Side-chain swaps in a minibinder against an HNH nuclease domain-containing protein

The starting design is a 93-residue minibinder whose three helices sit against an HNH nuclease domain-containing protein from Microbacteriaceae. Nothing here is tested at the bench: every structure and every effect on binding is computed.

Target sequence: MNNPGNDEKSTAIHFTPAGAEKMMARLILRSVDEGECRVWIGGRANNGYGVTGGGLTGKRVRLYTHRAAFAAANGGYLPSGVVVRHTCDNRPCVKPDHLVSGTTADNNTDTLERWTSPVAWGSWTGQRGTAHRSSKLNEDKVREIRRRYANGETQTELAREFGISTPNAWYVVNRKTWAHVE

Starting design: MSESLFMSKKELLEMLEEAIETIKEKIEELEKSDSEYAKRELYIYRHQLKEAEKDREEVKKSDKNVKDFIGVKIFIFAFFYGQELEKDDDDDD

A model of the two together, with the target as the first chain:
Amino acid sequence: MNNPGNDEKSTAIHFTPAGAEKMMARLILRSVDEGECRVWIGGRANNGYGVTGGGLTGKRVRLYTHRAAFAAANGGYLPSGVVVRHTCDNRPCVKPDHLVSGTTADNNTDTLERWTSPVAWGSWTGQRGTAHRSSKLNEDKVREIRRRYANGETQTELAREFGISTPNAWYVVNRKTWAHVE
Amino acid sequence: MSESLFMSKKELLEMLEEAIETIKEKIEELEKSDSEYAKRELYIYRHQLKEAEKDREEVKKSDKNVKDFIGVKIFIFAFFYGQELEKDDDDDD
């Protein structure tokens, strides 16, 4: 039986690197730990699988959350026709360690580490300094933030004044983002 | 070098408070609507708020380094990353 949101033929998923990071953040934020599983608490299809919007791929599609989680955790790509299965038999589970492809198990320690590490998030997510991505920062603002921080202003104060989050300000002053700016 | 970044208890609590305030603002906005989208988002944000407030109290009780709060750190960074990119997300159902 076909499900238009995730069809019998297992529609291909192709996230850009930024899209995969956004999807991982969405999955983390909209799921909860339940026993050994990580359970999606957003919308579900009638068959019990979680569903989420696929707009992060640049197209308005619905994805089963286990397929999105597997794709995001495995390089952003899931070929057409590849089935993703739960080893835990818990349909709304999005934990990468509990997901395998129909032909091979691709989850490993490196993938799990990225899922659970703030440093890996810092190196993988939108901590790259680019003025082209609706960034509220540019090189001049970054220099100003760093100068004012060195002069004693707090990260929280600077974040509010520059319209960014406190973690973003923390990345800037610790040179985890915009490292190329003097 | 690739290990969890050390963060002071004060820094962690400041970021948690900012996340909590942001979640509260989102809840207030969503409470103004009766749409099915708003109802679903409210369920999620209310859950996030409860967990964040619980985490805040757990962190406040800690006497030492907060290296053991890796899940809280992941939540915070994922939350604010998601907020920065939220307007590109069109998850309607």

Binder helix 1 lays Met15 against target Thr166, Pro167 and Trp170. Helix 2 covers target Arg30, Val32 and Ile41. Helix 3 brings Ala78 against target Ala25, Ile28 and Leu29, with Phe77 and Phe80 on target Pro167. Each mutant is made from, and compared with, the best design so far, called the template.

(1) For aspartate 55 to tyrosine, the takeaway is that predicted binding improves. Asp55, in helix 2, has no steady contact, and the tyrosine only grazes target strand residues Asp33 and Arg38. The pose shifts: binder Glu51 pairs with Arg38, though close to the like-charged Asp33, and binder Glu11 replaces Leu5 on target Trp170. The gain may reflect this repositioning, or one less negative charge near Asp33. This mutant becomes the template.

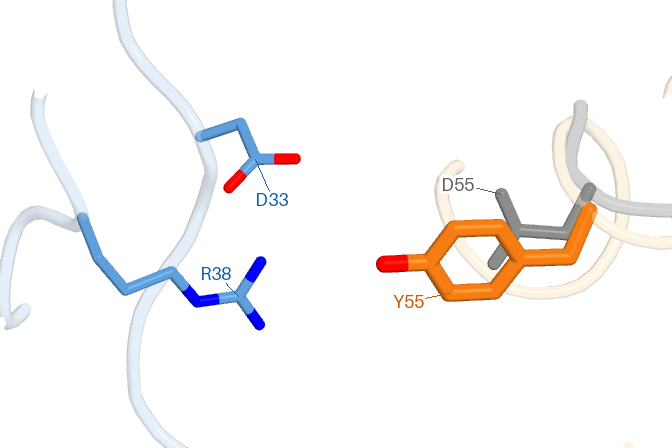
Aspartate 55 to tyrosine beside target Asp33 and Arg38, with the old binder laid onto the new pose (old side chain gray, new orange, target residues blue). Only one of the repeated predictions is pictured each time, with dashes for its possible hydrogen bonds; the text counts only contacts that most of the models share.

(2) Relative to the template, glutamate 14 to glycine gives an equivalent predicted binder. Glu14, in helix 1, only brushes target Trp170, and glycine makes no lasting contact. The pose moves and binder Glu11 leaves Trp170, apparently at little cost. The swap is not kept.

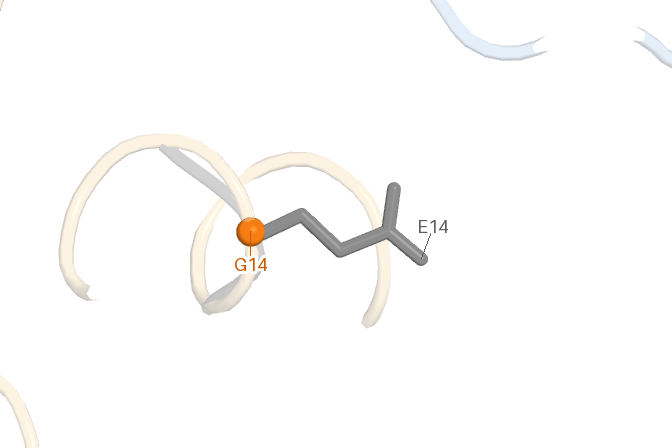
Glutamate 14 to glycine, with the old binder laid onto the new pose and no target residue near enough to draw.

(3) With glutamate 41 to aspartate and tyrosine 81 to tryptophan, predicted binding goes down. In the template, Glu41 of helix 2 forms a salt bridge with target Arg30, and Tyr81 of helix 3 rests on target Glu21, Lys22 and Trp124. The mutant has no reliable pose. A shorter acid may fall short of Arg30, or the larger ring may crowd its site, but the effects cannot be separated. Both swaps are dropped.

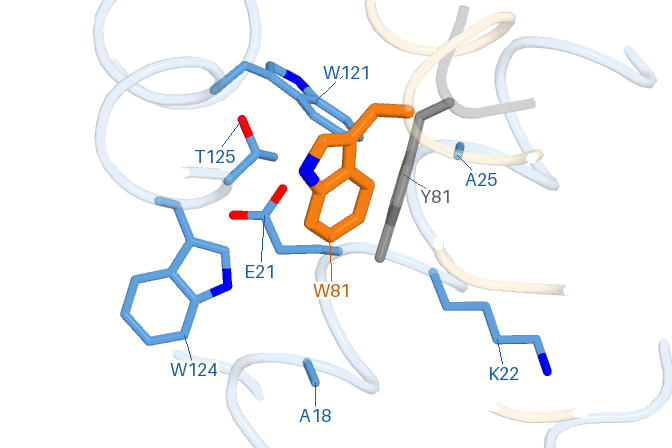
Tyrosine 81 to tryptophan among target Glu21, Lys22, Trp121, Trp124 and Thr125.

(4) The result for leucine 5 to aspartate with phenylalanine 79 to valine is that modelled binding improves. Loop residue 5 leaves target Pro118 and comes just within reach of Lys176, whose charge complements an acid. In helix 3, valine keeps phenylalanine's contact with target Leu29. Binder Ala78 gains target Trp124, while Phe75 loses Leu29. A smaller side chain may let the helix settle closer, though neither swap is tested alone. Both enter the template.

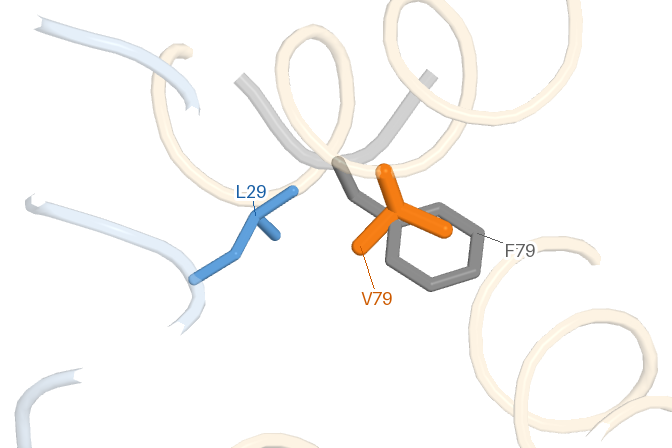
Phenylalanine 79 to valine next to target Leu29.

(5) Against the template, methionine 7 to proline makes a far poorer predicted binder. Met7, in the opening loop, lies against target Trp170, and the mutant cannot be placed with confidence. Proline shortens the side chain and restricts the backbone, but without a pose the cause stays open. Met7 is retained.

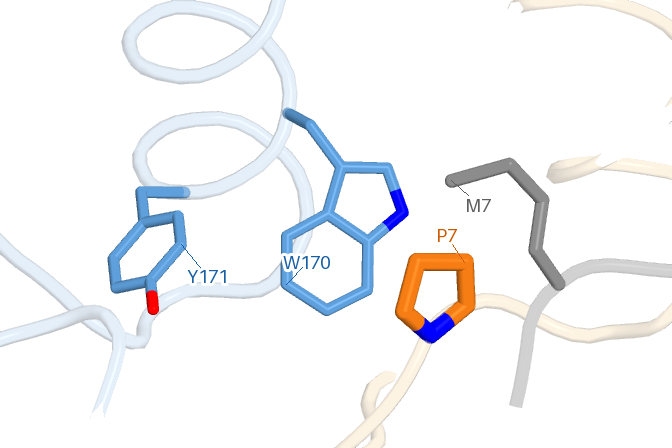
Methionine 7 to proline near target Trp170 and Tyr171.

(6) With methionine 15 to phenylalanine, tyrosine 43 to arginine and tyrosine 55 to phenylalanine, predicted binding drops sharply. In the template, Met15 covers target Pro167 and Trp170, Tyr43 lies on target Ile41, and Tyr55 now hydrogen-bonds to target Arg38. No dependable pose emerges. A rigid ring replacing a flexible chain, a charge beside a hydrophobic residue, or the missing hydroxyl could each contribute. None is kept.

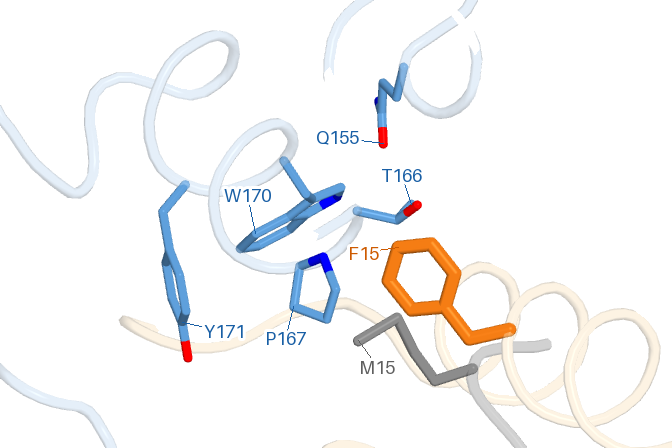
Methionine 15 to phenylalanine amid target Gln155, Thr166, Pro167, Trp170 and Tyr171.

(7) For histidine 47 to asparagine, the upshot is that predicted binding holds steady. Both side chains reach from helix 2 to target Val32 and Ile41, which suggests the ring is dispensable. The pose shifts, and binder Val79 slips off target Leu29. The template stands.

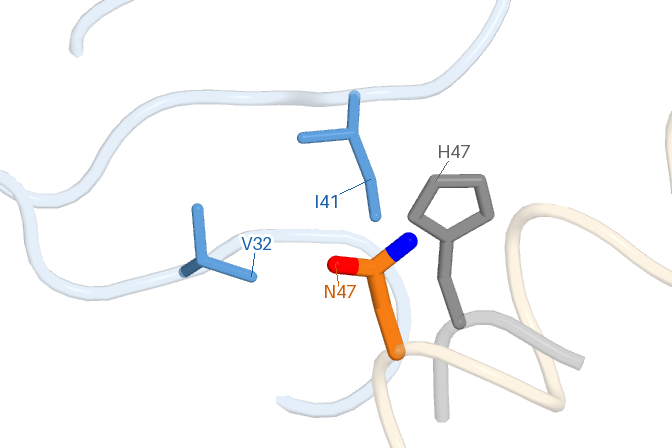
Histidine 47 to asparagine beside target Val32 and Ile41.

(8) Relative to the template, glutamine 48 to arginine, glutamate 51 to glutamine and lysine 73 to tryptophan make a better predicted binder. In helix 2, Arg48 preserves the packing and backbone hydrogen bond with target Leu29, although it sits near the like-charged Arg30. Gln51 gives up the salt bridge to target Arg38, but turns a repulsion with Asp33 into a hydrogen bond. In helix 3, Trp73 reaches target Trp170, where lysine had no steady partner. Binder Met1 also meets target Pro118, and Asp89 pairs with target Arg26. Relieved repulsion and added aromatic packing are plausible causes, but neither is isolated. All three swaps are carried forward.

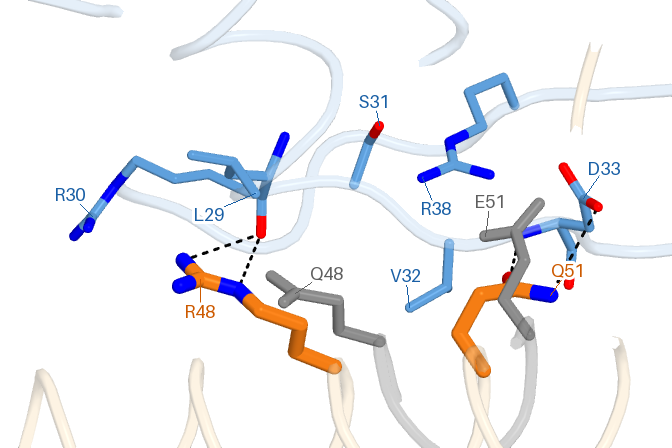
Glutamate 51 to glutamine and glutamine 48 to arginine along target Leu29, Arg30, Val32, Asp33 and Arg38.

(9) With aspartate 91 to serine, predicted binding stays put. Asp91, at the end of helix 3, touches target Gly55, and serine lets go of it. This peripheral contact seems to matter little, and the swap is set aside.

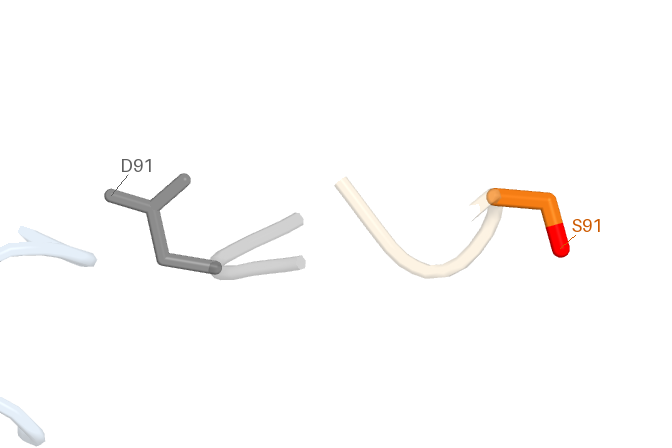
Aspartate 91 to serine, with the old binder laid onto the new pose and no target residue within drawing range.

(10) The takeaway for glycine 82 to methionine is that computed binding improves. Glycine, in helix 3, scarcely reaches target Leu29, whereas methionine lies across both Ala25 and Leu29. It probably fills empty space, and it also favors a helix more than glycine does. The pose shifts, so that binder Tyr81 trades target Trp124 for a hydrogen bond to Glu21, and binder Glu84 bonds to the backbone of target Ser165. Gln51 loses its bond to the Asp33 side chain, and Met1 leaves Pro118. This mutant becomes the template.

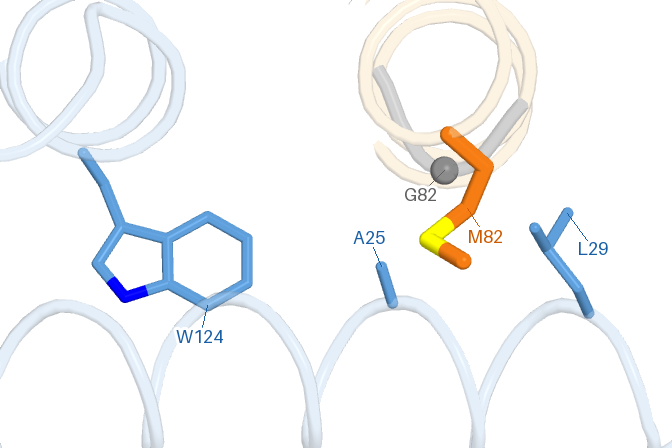
Glycine 82 to methionine with target Ala25, Leu29 and Trp124.

(11) Compared with the template, phenylalanine 6 to leucine yields an equivalent predicted binder. This loop position exchanges packing on target Pro118 for a glancing contact with Trp170, and binder Glu84 parts from target Ser165. Neither lost contact appears essential. The swap is not adopted.

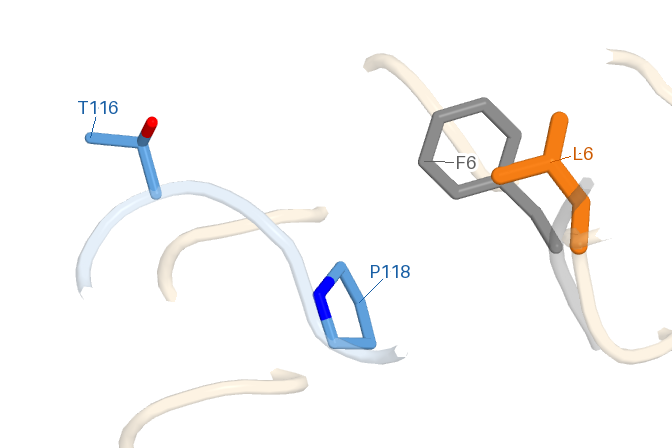
Phenylalanine 6 to leucine near target Thr116 and Pro118.

(12) With methionine 82 to glutamine, glutamate 84 to tyrosine and aspartate 88 to glutamate, all in helix 3, predicted binding is about unchanged. Gln82 keeps target Leu29 but loses Ala25. Position 84 moves from target Ile164 and Ser165 to Ala131 and His132, and position 88 loses a faint contact with target Lys136. Binder Phe77 and Tyr81 both gain target Trp124, so gains and losses may cancel. The template stays.

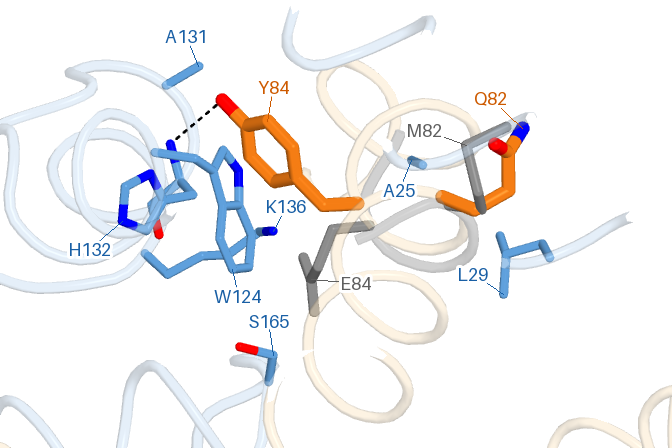
Glutamate 84 to tyrosine and methionine 82 to glutamine, with target Ala25, Leu29, Ala131, His132 and Ser165.

(13) For methionine 7 to leucine with isoleucine 44 to valine, the finding is that predicted binding deteriorates severely. Leu7 still meets target Trp170. Val44, in helix 2, keeps target Arg30 but, being a carbon shorter, no longer reaches Ile41. Binder Phe6 also loses target Pro118, and Glu84 its bond to Ser165. A gap at Ile41 may contribute, though the contacts hardly explain so large a drop. Both swaps are discarded.

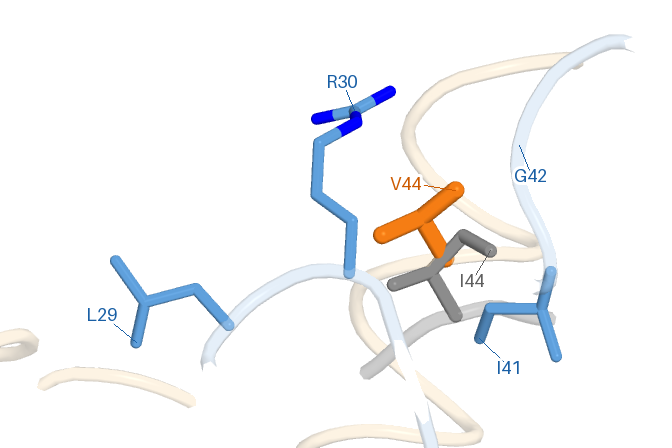
Isoleucine 44 to valine beside target Leu29, Arg30, Ile41 and Gly42.

(14) Relative to the template, isoleucine 44 to valine with phenylalanine 75 to tyrosine makes a poorer predicted binder. Val44 again misses target Ile41. Tyr75, in helix 3, keeps target Ile28 and adds Leu29. Binder Asp90 gains a salt bridge to target Lys22, while Glu84 stops packing against Ser165. Val44 is common to this mutant and the previous one, making it the likely liability, though it is never tested alone. Neither swap is kept.

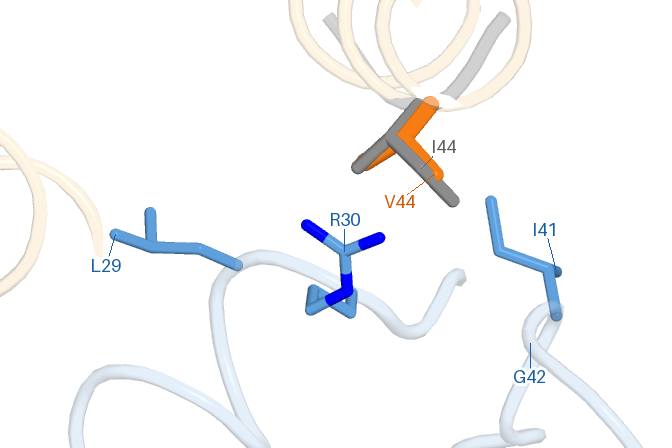
Isoleucine 44 to valine facing target Arg30 and Ile41.

(15) With isoleucine 70 to leucine, phenylalanine 75 to glutamine and alanine 78 to glycine, modelled binding falls steeply. In the template these helix 3 residues cover, respectively, target Thr116, Ile28, and the patch of Ala25, Ile28 and Leu29. The mutant yields no trustworthy pose. Glutamine puts a polar group on a hydrophobic surface, and glycine removes a methyl group and may loosen the helix, but blame cannot be assigned to one swap. The template is unchanged.

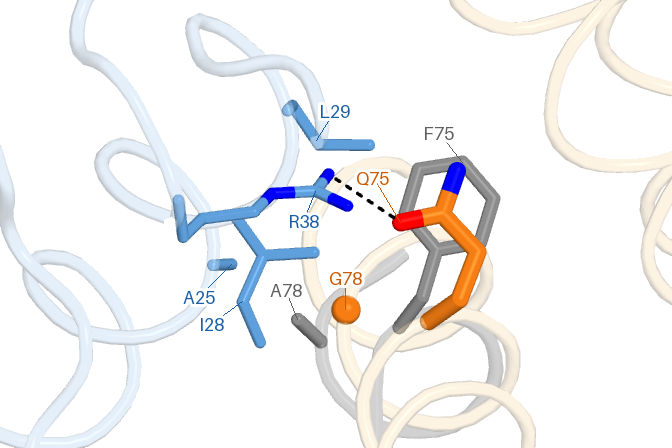
Alanine 78 to glycine and phenylalanine 75 to glutamine near target Ala25, Ile28, Leu29 and Arg38.

(16) For methionine 7 to proline, now on the current template, the upshot is that predicted binding holds steady. Proline takes over methionine's contact with target Trp170, and only binder Glu84's packing against target Ser165 is lost. The contrast with mutant 5 suggests that the swaps adopted since then make the complex more tolerant of changes like this one. Met7 remains.

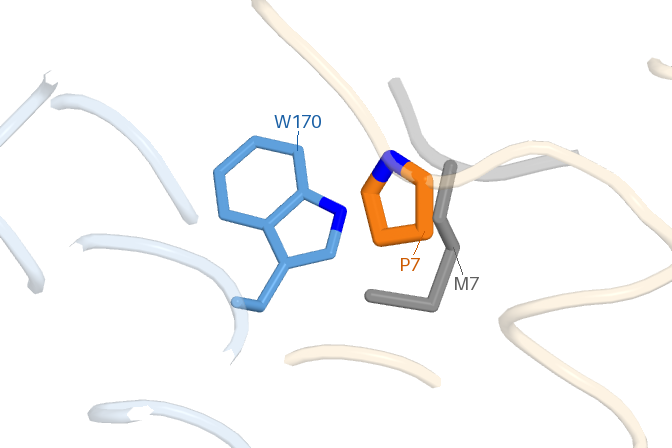
Methionine 7 to proline against target Trp170.

The best design is mutant 10, which carries Asp5, Arg48, Gln51, Tyr55, Trp73, Val79 and Met82. It is predicted to bind far better than the starting design, with a confidently modelled interface.

Final design: MSESDFMSKKELLEMLEEAIETIKEKIEELEKSDSEYAKRELYIYRHRLKQAEKYREEVKKSDKNVKDFIGVWIFIFAVFYMQELEKDDDDDD

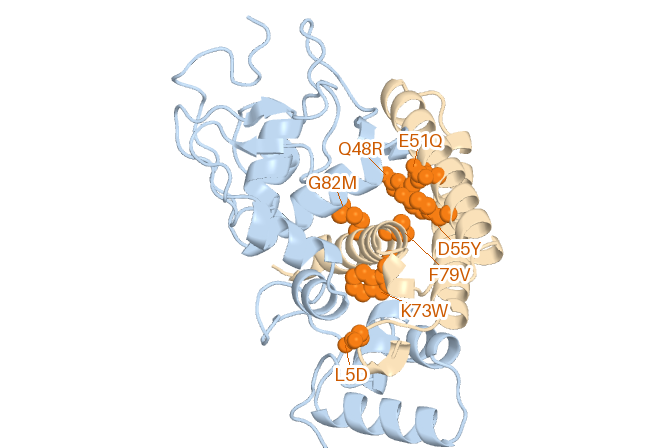
The final complex, with the target pale blue, the binder pale orange and side chains that differ from the start as orange spheres.

The predictions favor hydrophobic cover of target Ala25, Ile28 and Leu29, supplied by binder Ile74, Phe75, Ala78, Val79 and Met82. Position 82 does better with a long side chain than with glycine. Target Pro167 and Trp170 take nonpolar partners, with binder Met15 on both, Phe77 and Phe80 on the proline, and Met7 on the tryptophan. Binder Trp73 ends up on target Pro118. Along helix 2, the models favor isoleucine at 44 to reach target Ile41, and neutral hydrogen-bonding residues at 51 and 55 rather than acids facing target Asp33. Binder Glu41 and Tyr81 supply polar links to target Arg30 and Glu21, and changing them together lowers predicted binding. Positions 6, 14, 47 and 91 tolerate the swaps tried. The changes to avoid, on evidence from combined swaps, are shortening Ile44, stripping nonpolar surface from positions 75 and 78, and disturbing Met15, Tyr43 and Tyr55 together.